# Substitutions in a minibinder against a bacterial conjugal transfer protein

The target was a bacterial conjugal transfer protein: MARFHLLAPLAAALLLSACATSRPTMSYVEPTVTASDAQTLAGDTVAYLADPLPPARTTIVLDPPAAKDHDALTAAMLPALRARGYGVTLVDPQTGKAGGAGVPLRYIASPLDSGVLLRLQYQGTEASRYYPRGSNGQLLPGAPFTVRGGAQ

The starting binder was: GLSRRERELIALAAEFRRLAAEFQQVMGIIMILEDFIEQKERDLRRSRDGRERRRIKRDISKFKRELKKQKRKAASLFERMLRVFLRML

Predicted starting complex, target first:
């Protein structure tokens, strides 16, 4: 069928697009992240962000995972950011846009070994940190955040 | 409506996009692990304490094992993407 051959370029384009970027397109939180884990990750996120994104001058636009995912981290992030003094808005699911200006923040918590890899994406920057688990199963921070991209 | 083949092609394209998204996630993790290993190797070259050096070496070994796992996962995802692509032809 000639239609198979007309769709082959589309499939090739999709394959090439998949190789063009290594960044995730949406926030993601691994279901094994407990509420306690989420508190640790959120607190560390807020502490990290305070330098590159000073709270007094910054509104964060949270871009949470899809509603169907487990999302203990978004639940912890919102109050932690507000307690630090950030303005915080959420992406509107109908429009895909926040209600105003701000710095979009995506966050990905993935399993890695027995612990969690946290990825924070803002302003073209990705900050990553590994959190091994201690003897009680709690997440412990590993080496400091590694930063890729963005202005300094 | 759509023919059976057209419905099949739509489903294959959706599966391809799903696999591609997973592949992009894995490639991102690979890049981060390579950065972690590079930083730990630098820390090792600067360290003079035997206990610290042994801990750094264990961390490097751990990250290298994870890197190998992620590379195998990436290869598997790529192979599945190729199979889906070929079924669309």
């Amino acid at each position: 069928m000639a239609r198979f051959h007309l769709l082959a370029p589309l499939a090739a384009a999709l394959l090439l697009s998949a190789c063009a970027t290594s960044r995730p397109t949406m926030s993601y939180v691994e279901p094994t992240v407990t509420a306690s884990d989420a508190q640790t990750l959120a607190g560390d996120t807020v502490a990290y962000l305070a330098d590159p994104l000073p709270p007094a001058r910054t509104t964060i636009v949270l871009d949470p995972p899809a509603a169907k995912d487990h999302d203990a981290l978004t639940a912890a992030m919102l109050p932690a950011l507000r307690a630090r003094g950030y303005g915080v808005t959420l992406v509107d699911p109908q429009t895909g846009k926040a209600g105003g200006a701000g710095v979009p923040l995506r966050y990905i918590a993935s399993p890695l070994d027995s612990g969690v890899l946290l990825r924070l994406q803002y302003q073209g920057t990705e900050a990553s940190r590994y959190y091994p688990r201690g003897s009680n199963g709690q997440l412990l921070p590993g080496a400091p955040f590694t930063v890729r991209g963005g202005a300094q | 409506g759509l023919s059976r083949r057209e419905r099949e092609l739509i489903a294959l394209a959706a599966e391809f996009r799903r696999l591609a998204a997973e592949f992009q996630q894995v490639m991102g993790i690979i890049m981060i692990l390579e950065d972690f290993i590079e930083q730990k190797e630098r820390d090792l070259r600067r360290s003079r304490d035997g206990r610290e050096r042994r801990r750094i070496k264990r961390d490097i070994s751990k990250f290298k094992r994870e890197l190998k796992k992620q590379k195998r996962k990436a290869a598997s995802l790529f192979e599945r993407m190729l199979r889906v692509f070929l079924r669309m032809l």

All structures and binding effects described here came from computation rather than measurement.

Design 1. The first substitution examined was isoleucine 29 to asparagine, and predicted binding was greatly diminished by it. Ile29, on the binder's first helix, had rested against the target's Leu117, whereas the variant could not be placed reliably on the target. Presumably this version of the interface could not afford to trade a hydrophobic contact for a polar amide.

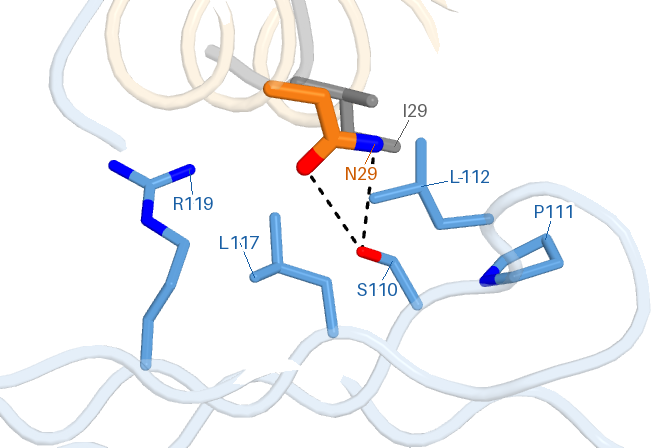
Isoleucine 29 to asparagine, with the old side chain in gray, the new one in orange, and target residues including Leu112, Leu117 and Arg119 in blue. The close-ups each come from a single predicted structure, whose polar contacts are dashed; the text goes by what most predictions agree on, which may be fewer bonds.

Design 2. Predicted binding after changing leucine 89 to methionine was about the same. The leucine, at the binder's C-terminus, had no stable partner, while methionine reached the target's Leu7. Binder Phe78 and Phe85 picked up target Leu15 and Leu14, but binder Gln25 lost its hydrogen bond to target Arg119, and binder Phe36 left target Ser128. These changes may have offset one another, and the starting design remained the incumbent.

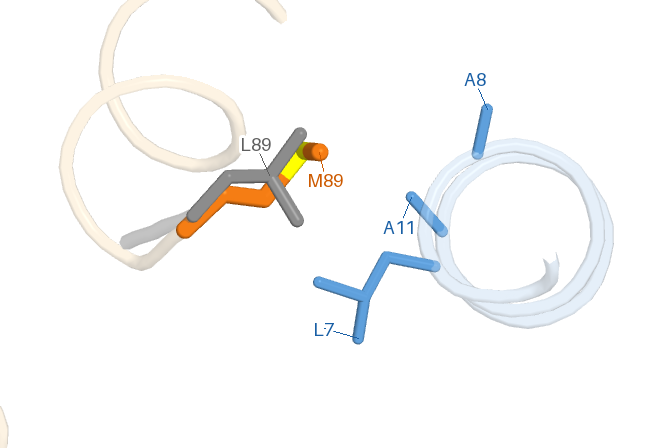
Leucine 89 to methionine near target Leu7, Ala8 and Ala11, with the old binder superposed on the new pose.

Design 3. For the leucine 33 to valine variant, the modelled interface bound worse. Valine still met the target's Leu112 from the first helix, but binder Met31 lost target Arg148, and binder Ile32 and Phe36 both lost target Ser128. The shorter, beta-branched side chain may have kept its own contact at the cost of shifting its neighbours.

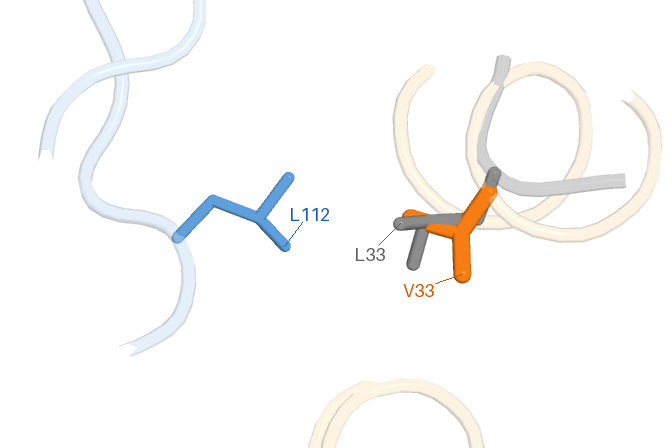
Leucine 33 to valine beside target Leu112.

Design 4. Here phenylalanine 63 was changed to leucine, which sharply reduced computed binding. Phe63, on the binder's second helix, had lain against the target's Tyr130, and with leucine no dependable binding mode emerged. Leucine is also hydrophobic, so the size and flat face of the ring probably mattered.

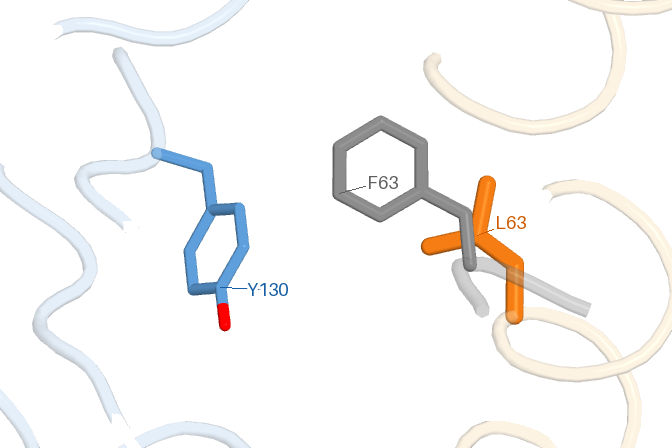
Phenylalanine 63 to leucine beside target Tyr130.

Design 5. Binding after changing lysine 62 to leucine was predicted to be stronger. Both side chains sat against the target's Asp113 from the second helix, so the contacts did not explain the gain. The lysine had formed no salt bridge there, and leucine may simply have been cheaper to shield from water. This design became the incumbent, and Leu62 was carried forward.

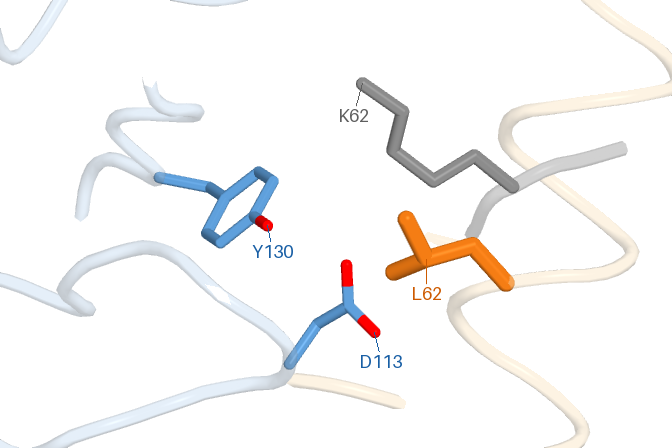
Lysine 62 to leucine with target Asp113 and Tyr130.

Design 6. The phenylalanine 16 to glycine variant was predicted to bind much like the incumbent. This first-helix phenylalanine had touched the target's Leu15 in the starting design but had no persistent partner in the incumbent, and glycine had none either. Removing even a large side chain apparently cost little when it was so loosely engaged.

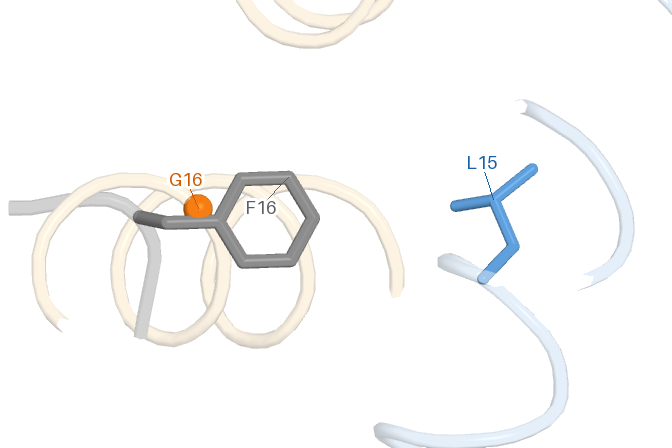
Phenylalanine 16 to glycine near target Leu15.

Design 7. Glutamine 25 to glycine was examined next, and it diminished predicted binding. Gln25, on the first helix, had hydrogen-bonded to the target's Arg119, which glycine only grazed. The missing bond was the likely cost, perhaps compounded by glycine's tendency to loosen a helix.

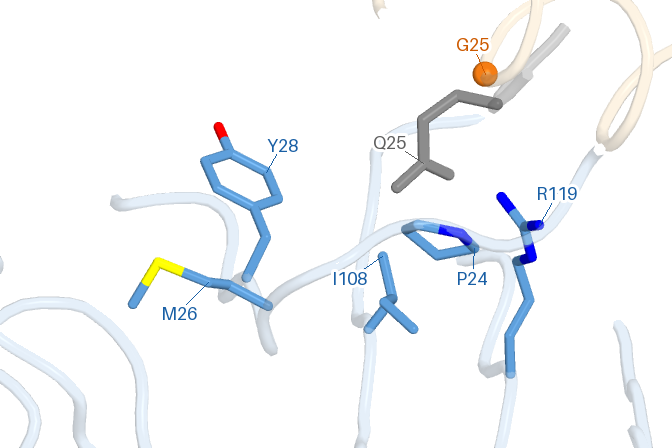
Glutamine 25 to glycine among target residues including Pro24, Met26 and Arg119.

Design 8. After changing phenylalanine 63 to tyrosine and glutamate 66 to histidine, computed binding was far weaker. Binder Tyr63 still lay against target Tyr130, and His66, a turn further along the second helix, still met target Leu112 and Asp113. However, the glutamate's hydrogen bond to the Asp113 backbone disappeared, as did binder Leu62's contact with that aspartate. Either these losses or a poorly accommodated tyrosine hydroxyl could have been responsible, and the two substitutions could not be separated.

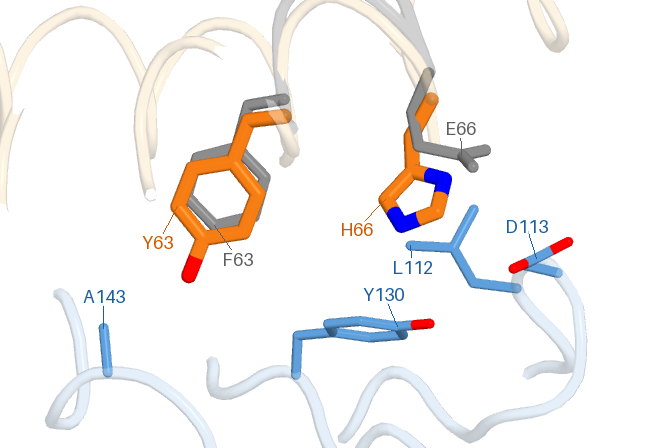
Phenylalanine 63 to tyrosine and glutamate 66 to histidine near target Leu112, Asp113 and Tyr130, with the old binder superposed on the new pose.

Design 9. For the aspartate 35 to lysine variant, the modelled interface bound far worse. Asp35, on the first helix, had formed a salt bridge with the target's Arg148. Lysine instead lay against target Thr146 and hydrogen-bonded to the backbone of target Val147. Those contacts seemed a poor exchange for breaking an ion pair and bringing a positive charge near the arginine.

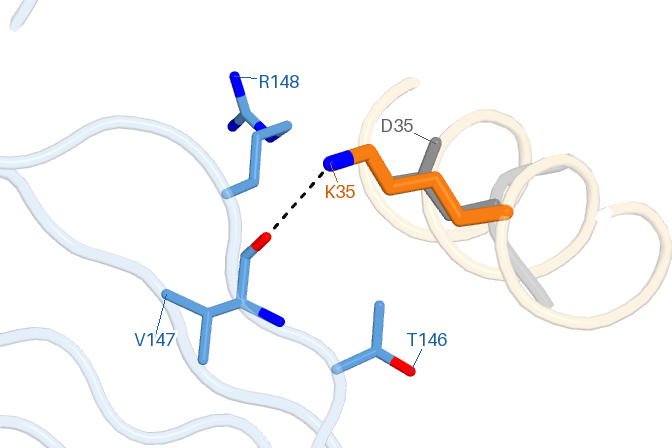
Aspartate 35 to lysine with target Thr146, Val147 and Arg148.

Design 10. This design examined phenylalanine 63 to isoleucine, and predicted binding fell steeply. The ring that had met the target's Tyr130 was gone, and the binder found no well-defined position. Together with the leucine result, this suggested that a branched aliphatic side chain could not stand in for the aromatic one.

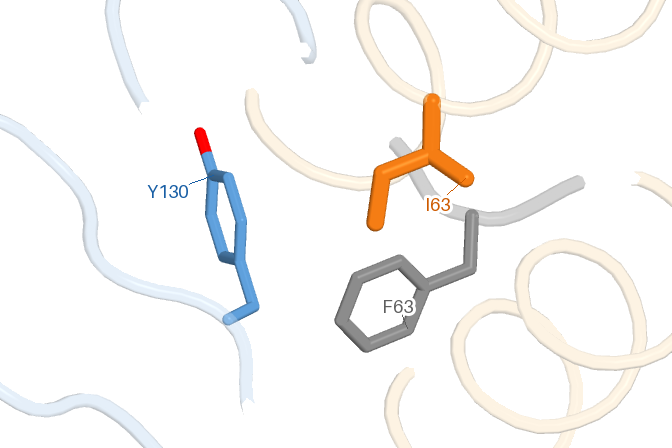
Phenylalanine 63 to isoleucine beside target Tyr130.

Design 11. Expected binding after changing glutamine 24 to serine was essentially the same. In the incumbent, this first-helix glutamine only brushed the target's Ser22, and serine made similarly faint contact with target Ser22, Arg23 and Pro24. A hydrogen bond appeared between binder Gln39 and target Thr146 without evident benefit. Position 24 looked peripheral, and the serine was not kept.

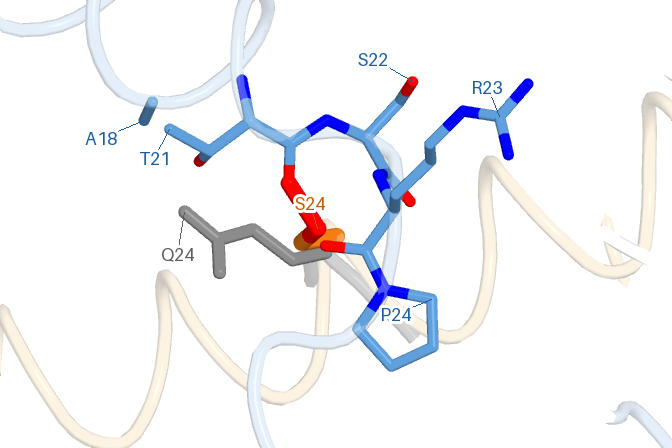
Glutamine 24 to serine near target residues including Ser22, Arg23 and Pro24.

Design 12. The variant combining phenylalanine 36 to aspartate with phenylalanine 85 to isoleucine was predicted to bind far worse, and it gave no trustworthy complex. Phe36, on the first helix, had covered the target's Leu117, Ser128, Arg129 and Tyr130, whereas Phe85, on the second, had no regular partner. Putting a small, charged group on that strand surface was the more plausible cause, although neither substitution was tested alone.

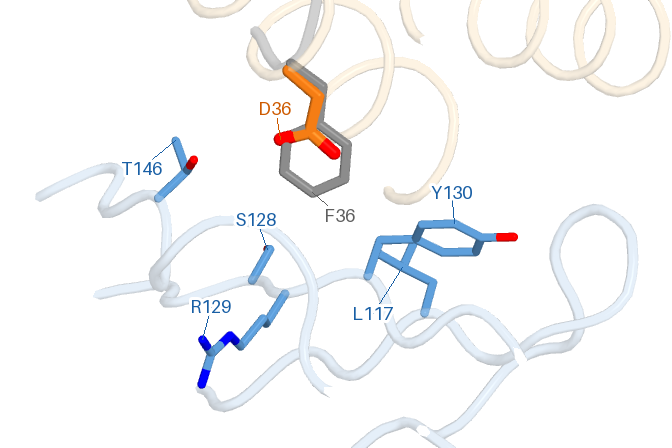
Phenylalanine 36 to aspartate near target Leu117, Ser128, Arg129 and Tyr130, with the variant superposed on the earlier design's pose.

Design 13. Glutamine 24 to tyrosine and isoleucine 29 to aspartate were examined together, and computed binding was much diminished. Binder Gln24 had only skimmed target Ser22, while binder Ile29 had leaned on target Leu117. The variant had no reliable placement. A carboxylate facing a leucine would be costly to strip of water, though the bulky tyrosine might also have interfered.

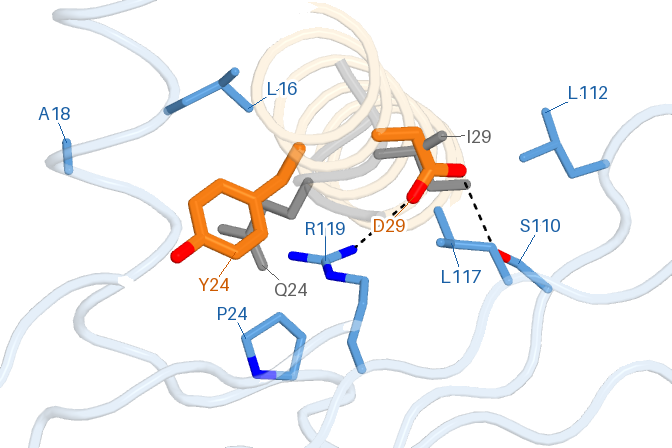
Glutamine 24 to tyrosine and isoleucine 29 to aspartate with target residues including Pro24, Leu112, Leu117 and Arg119.

Design 14. Predicted binding after changing leucine 33 to histidine and phenylalanine 78 to isoleucine was much weaker. Binder Leu33 had contacted target Leu112, and Phe78, on the binder's second helix, had contacted target Leu15. The new complex was too uncertain to interpret. One hydrophobic side chain had become more polar and the other smaller, and either change could have done the damage.

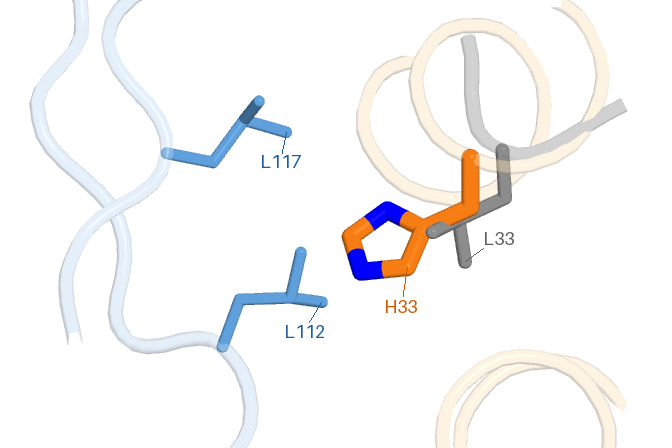
Leucine 33 to histidine near target Leu112 and Leu117, with the variant superposed on the earlier design's pose.

Design 15. For the glutamate 66 to isoleucine variant, the modelled interface bound better. Glu66 had hydrogen-bonded to the backbone of the target's Asp113, but had also held a negative charge close to that aspartate. Isoleucine gave up the bond, stayed against target Leu112 and Asp113, and reached target Tyr130. Binder Lys69 gained a salt bridge to Asp113, and binder Lys40 met target Ala143. Meanwhile binder Ile29 moved from target Leu117 to Leu112, and binder Leu33 and Leu62 lost their contacts. Relief of the repulsion, with added nonpolar packing, probably outweighed the losses. Ile66 joined Leu62 in the new incumbent.

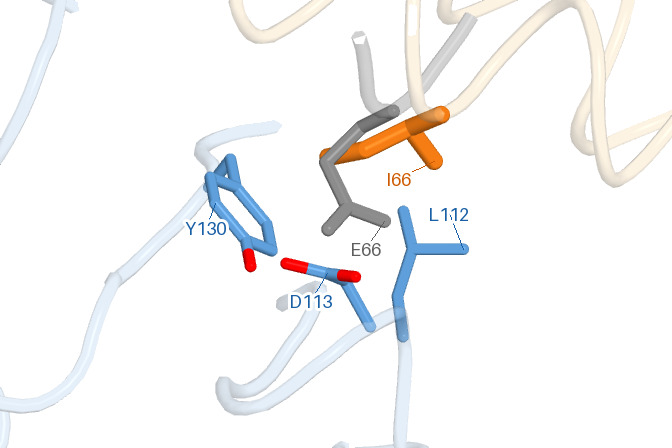
Glutamate 66 to isoleucine with target Leu112, Asp113 and Tyr130.

Design 16. Here phenylalanine 23 to valine was paired with methionine 81 to tyrosine, and predicted binding was largely unaffected. The original residues, on the first and second helices, had scarcely reached the target's Ala18 and Leu15, respectively. Binder Val23 settled against target Leu15, while binder Tyr81 met target Ala11 and Leu15 and hydrogen-bonded to the Ala11 backbone. Binder Phe63 also gained target Ala143. Extra contact with this target helix appeared to be worth little, and the incumbent stood.

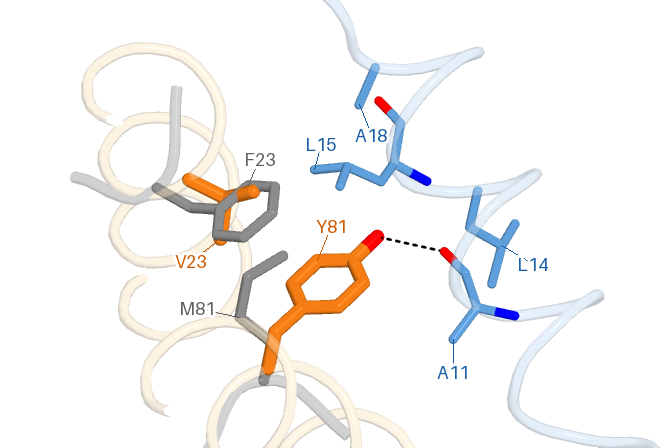
Phenylalanine 23 to valine and methionine 81 to tyrosine with target Ala11, Leu14, Leu15 and Ala18.

Design 17. After changing glycine 28 to glutamate and isoleucine 29 to asparagine, computed binding was stronger. Gly28, on the first helix, had lacked a stable partner, whereas glutamate formed a salt bridge with the target's Arg119. Binder Asn29 kept the isoleucine's contact with target Leu112, binder Leu33 regained that same leucine, and binder Phe63 added target Ala143. The salt bridge was the likeliest source of the gain, though the glutamate was never tested alone. Asparagine, so damaging in design 1, may have been tolerated because Glu28, Leu62 and Ile66 now supported the interface. Both substitutions were kept.

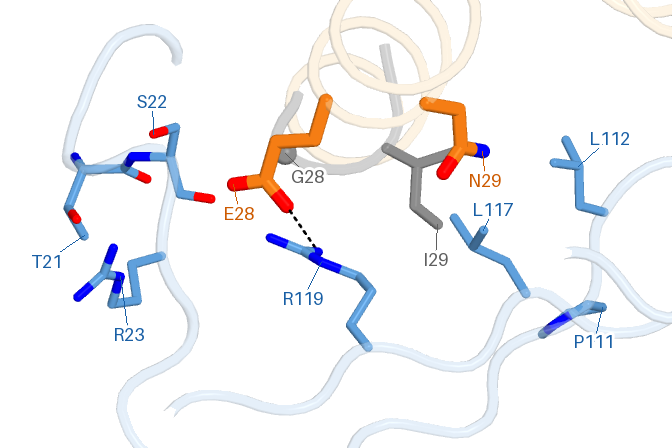
Glycine 28 to glutamate and isoleucine 29 to asparagine with target residues including Leu112, Leu117 and Arg119.

Design 17 was the best overall. It carried Glu28, Asn29, Leu62 and Ile66, gave a confidently modelled interface, and was predicted to bind far better than the starting design.

Its sequence was: GLSRRERELIALAAEFRRLAAEFQQVMENIMILEDFIEQKERDLRRSRDGRERRRIKRDISLFKRILKKQKRKAASLFERMLRVFLRML

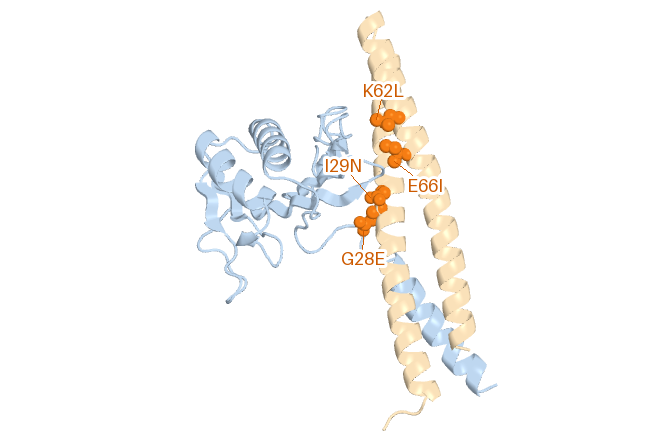
The whole final complex, with the target in pale blue, the binder in pale orange, and side chains that differ from the start as orange spheres.

Taken together, the predictions favored a binder that covered the target's strand residues Leu112, Leu117 and Tyr130 with hydrophobic side chains. On the binder, that meant phenylalanine at 63 and probably at 36, leucine at 33 and 62, and isoleucine at 66, alongside the unvaried Ile32. Around this patch they favored complementary charges, with binder Asp35, Glu28 and Lys69 facing target Arg148, Arg119 and Asp113, respectively. Glutamine was preferred to glycine at binder position 25, although its hydrogen bond was absent from the final model. Changes at binder positions 16, 23, 81 and 89, near the target's N-terminal helix, made little difference, as did serine at 24.

The predictions argued against replacing the binder's Phe63 with an aliphatic residue, shortening Leu33, reversing the charge at 35, or leaving an acid at 66 beside the target's Asp113. Polar side chains at binder positions 29, 33 and 36 were also risky: every design that introduced one was predicted to bind far worse, except where Asn29 arrived in an already improved interface with a new salt bridge beside it.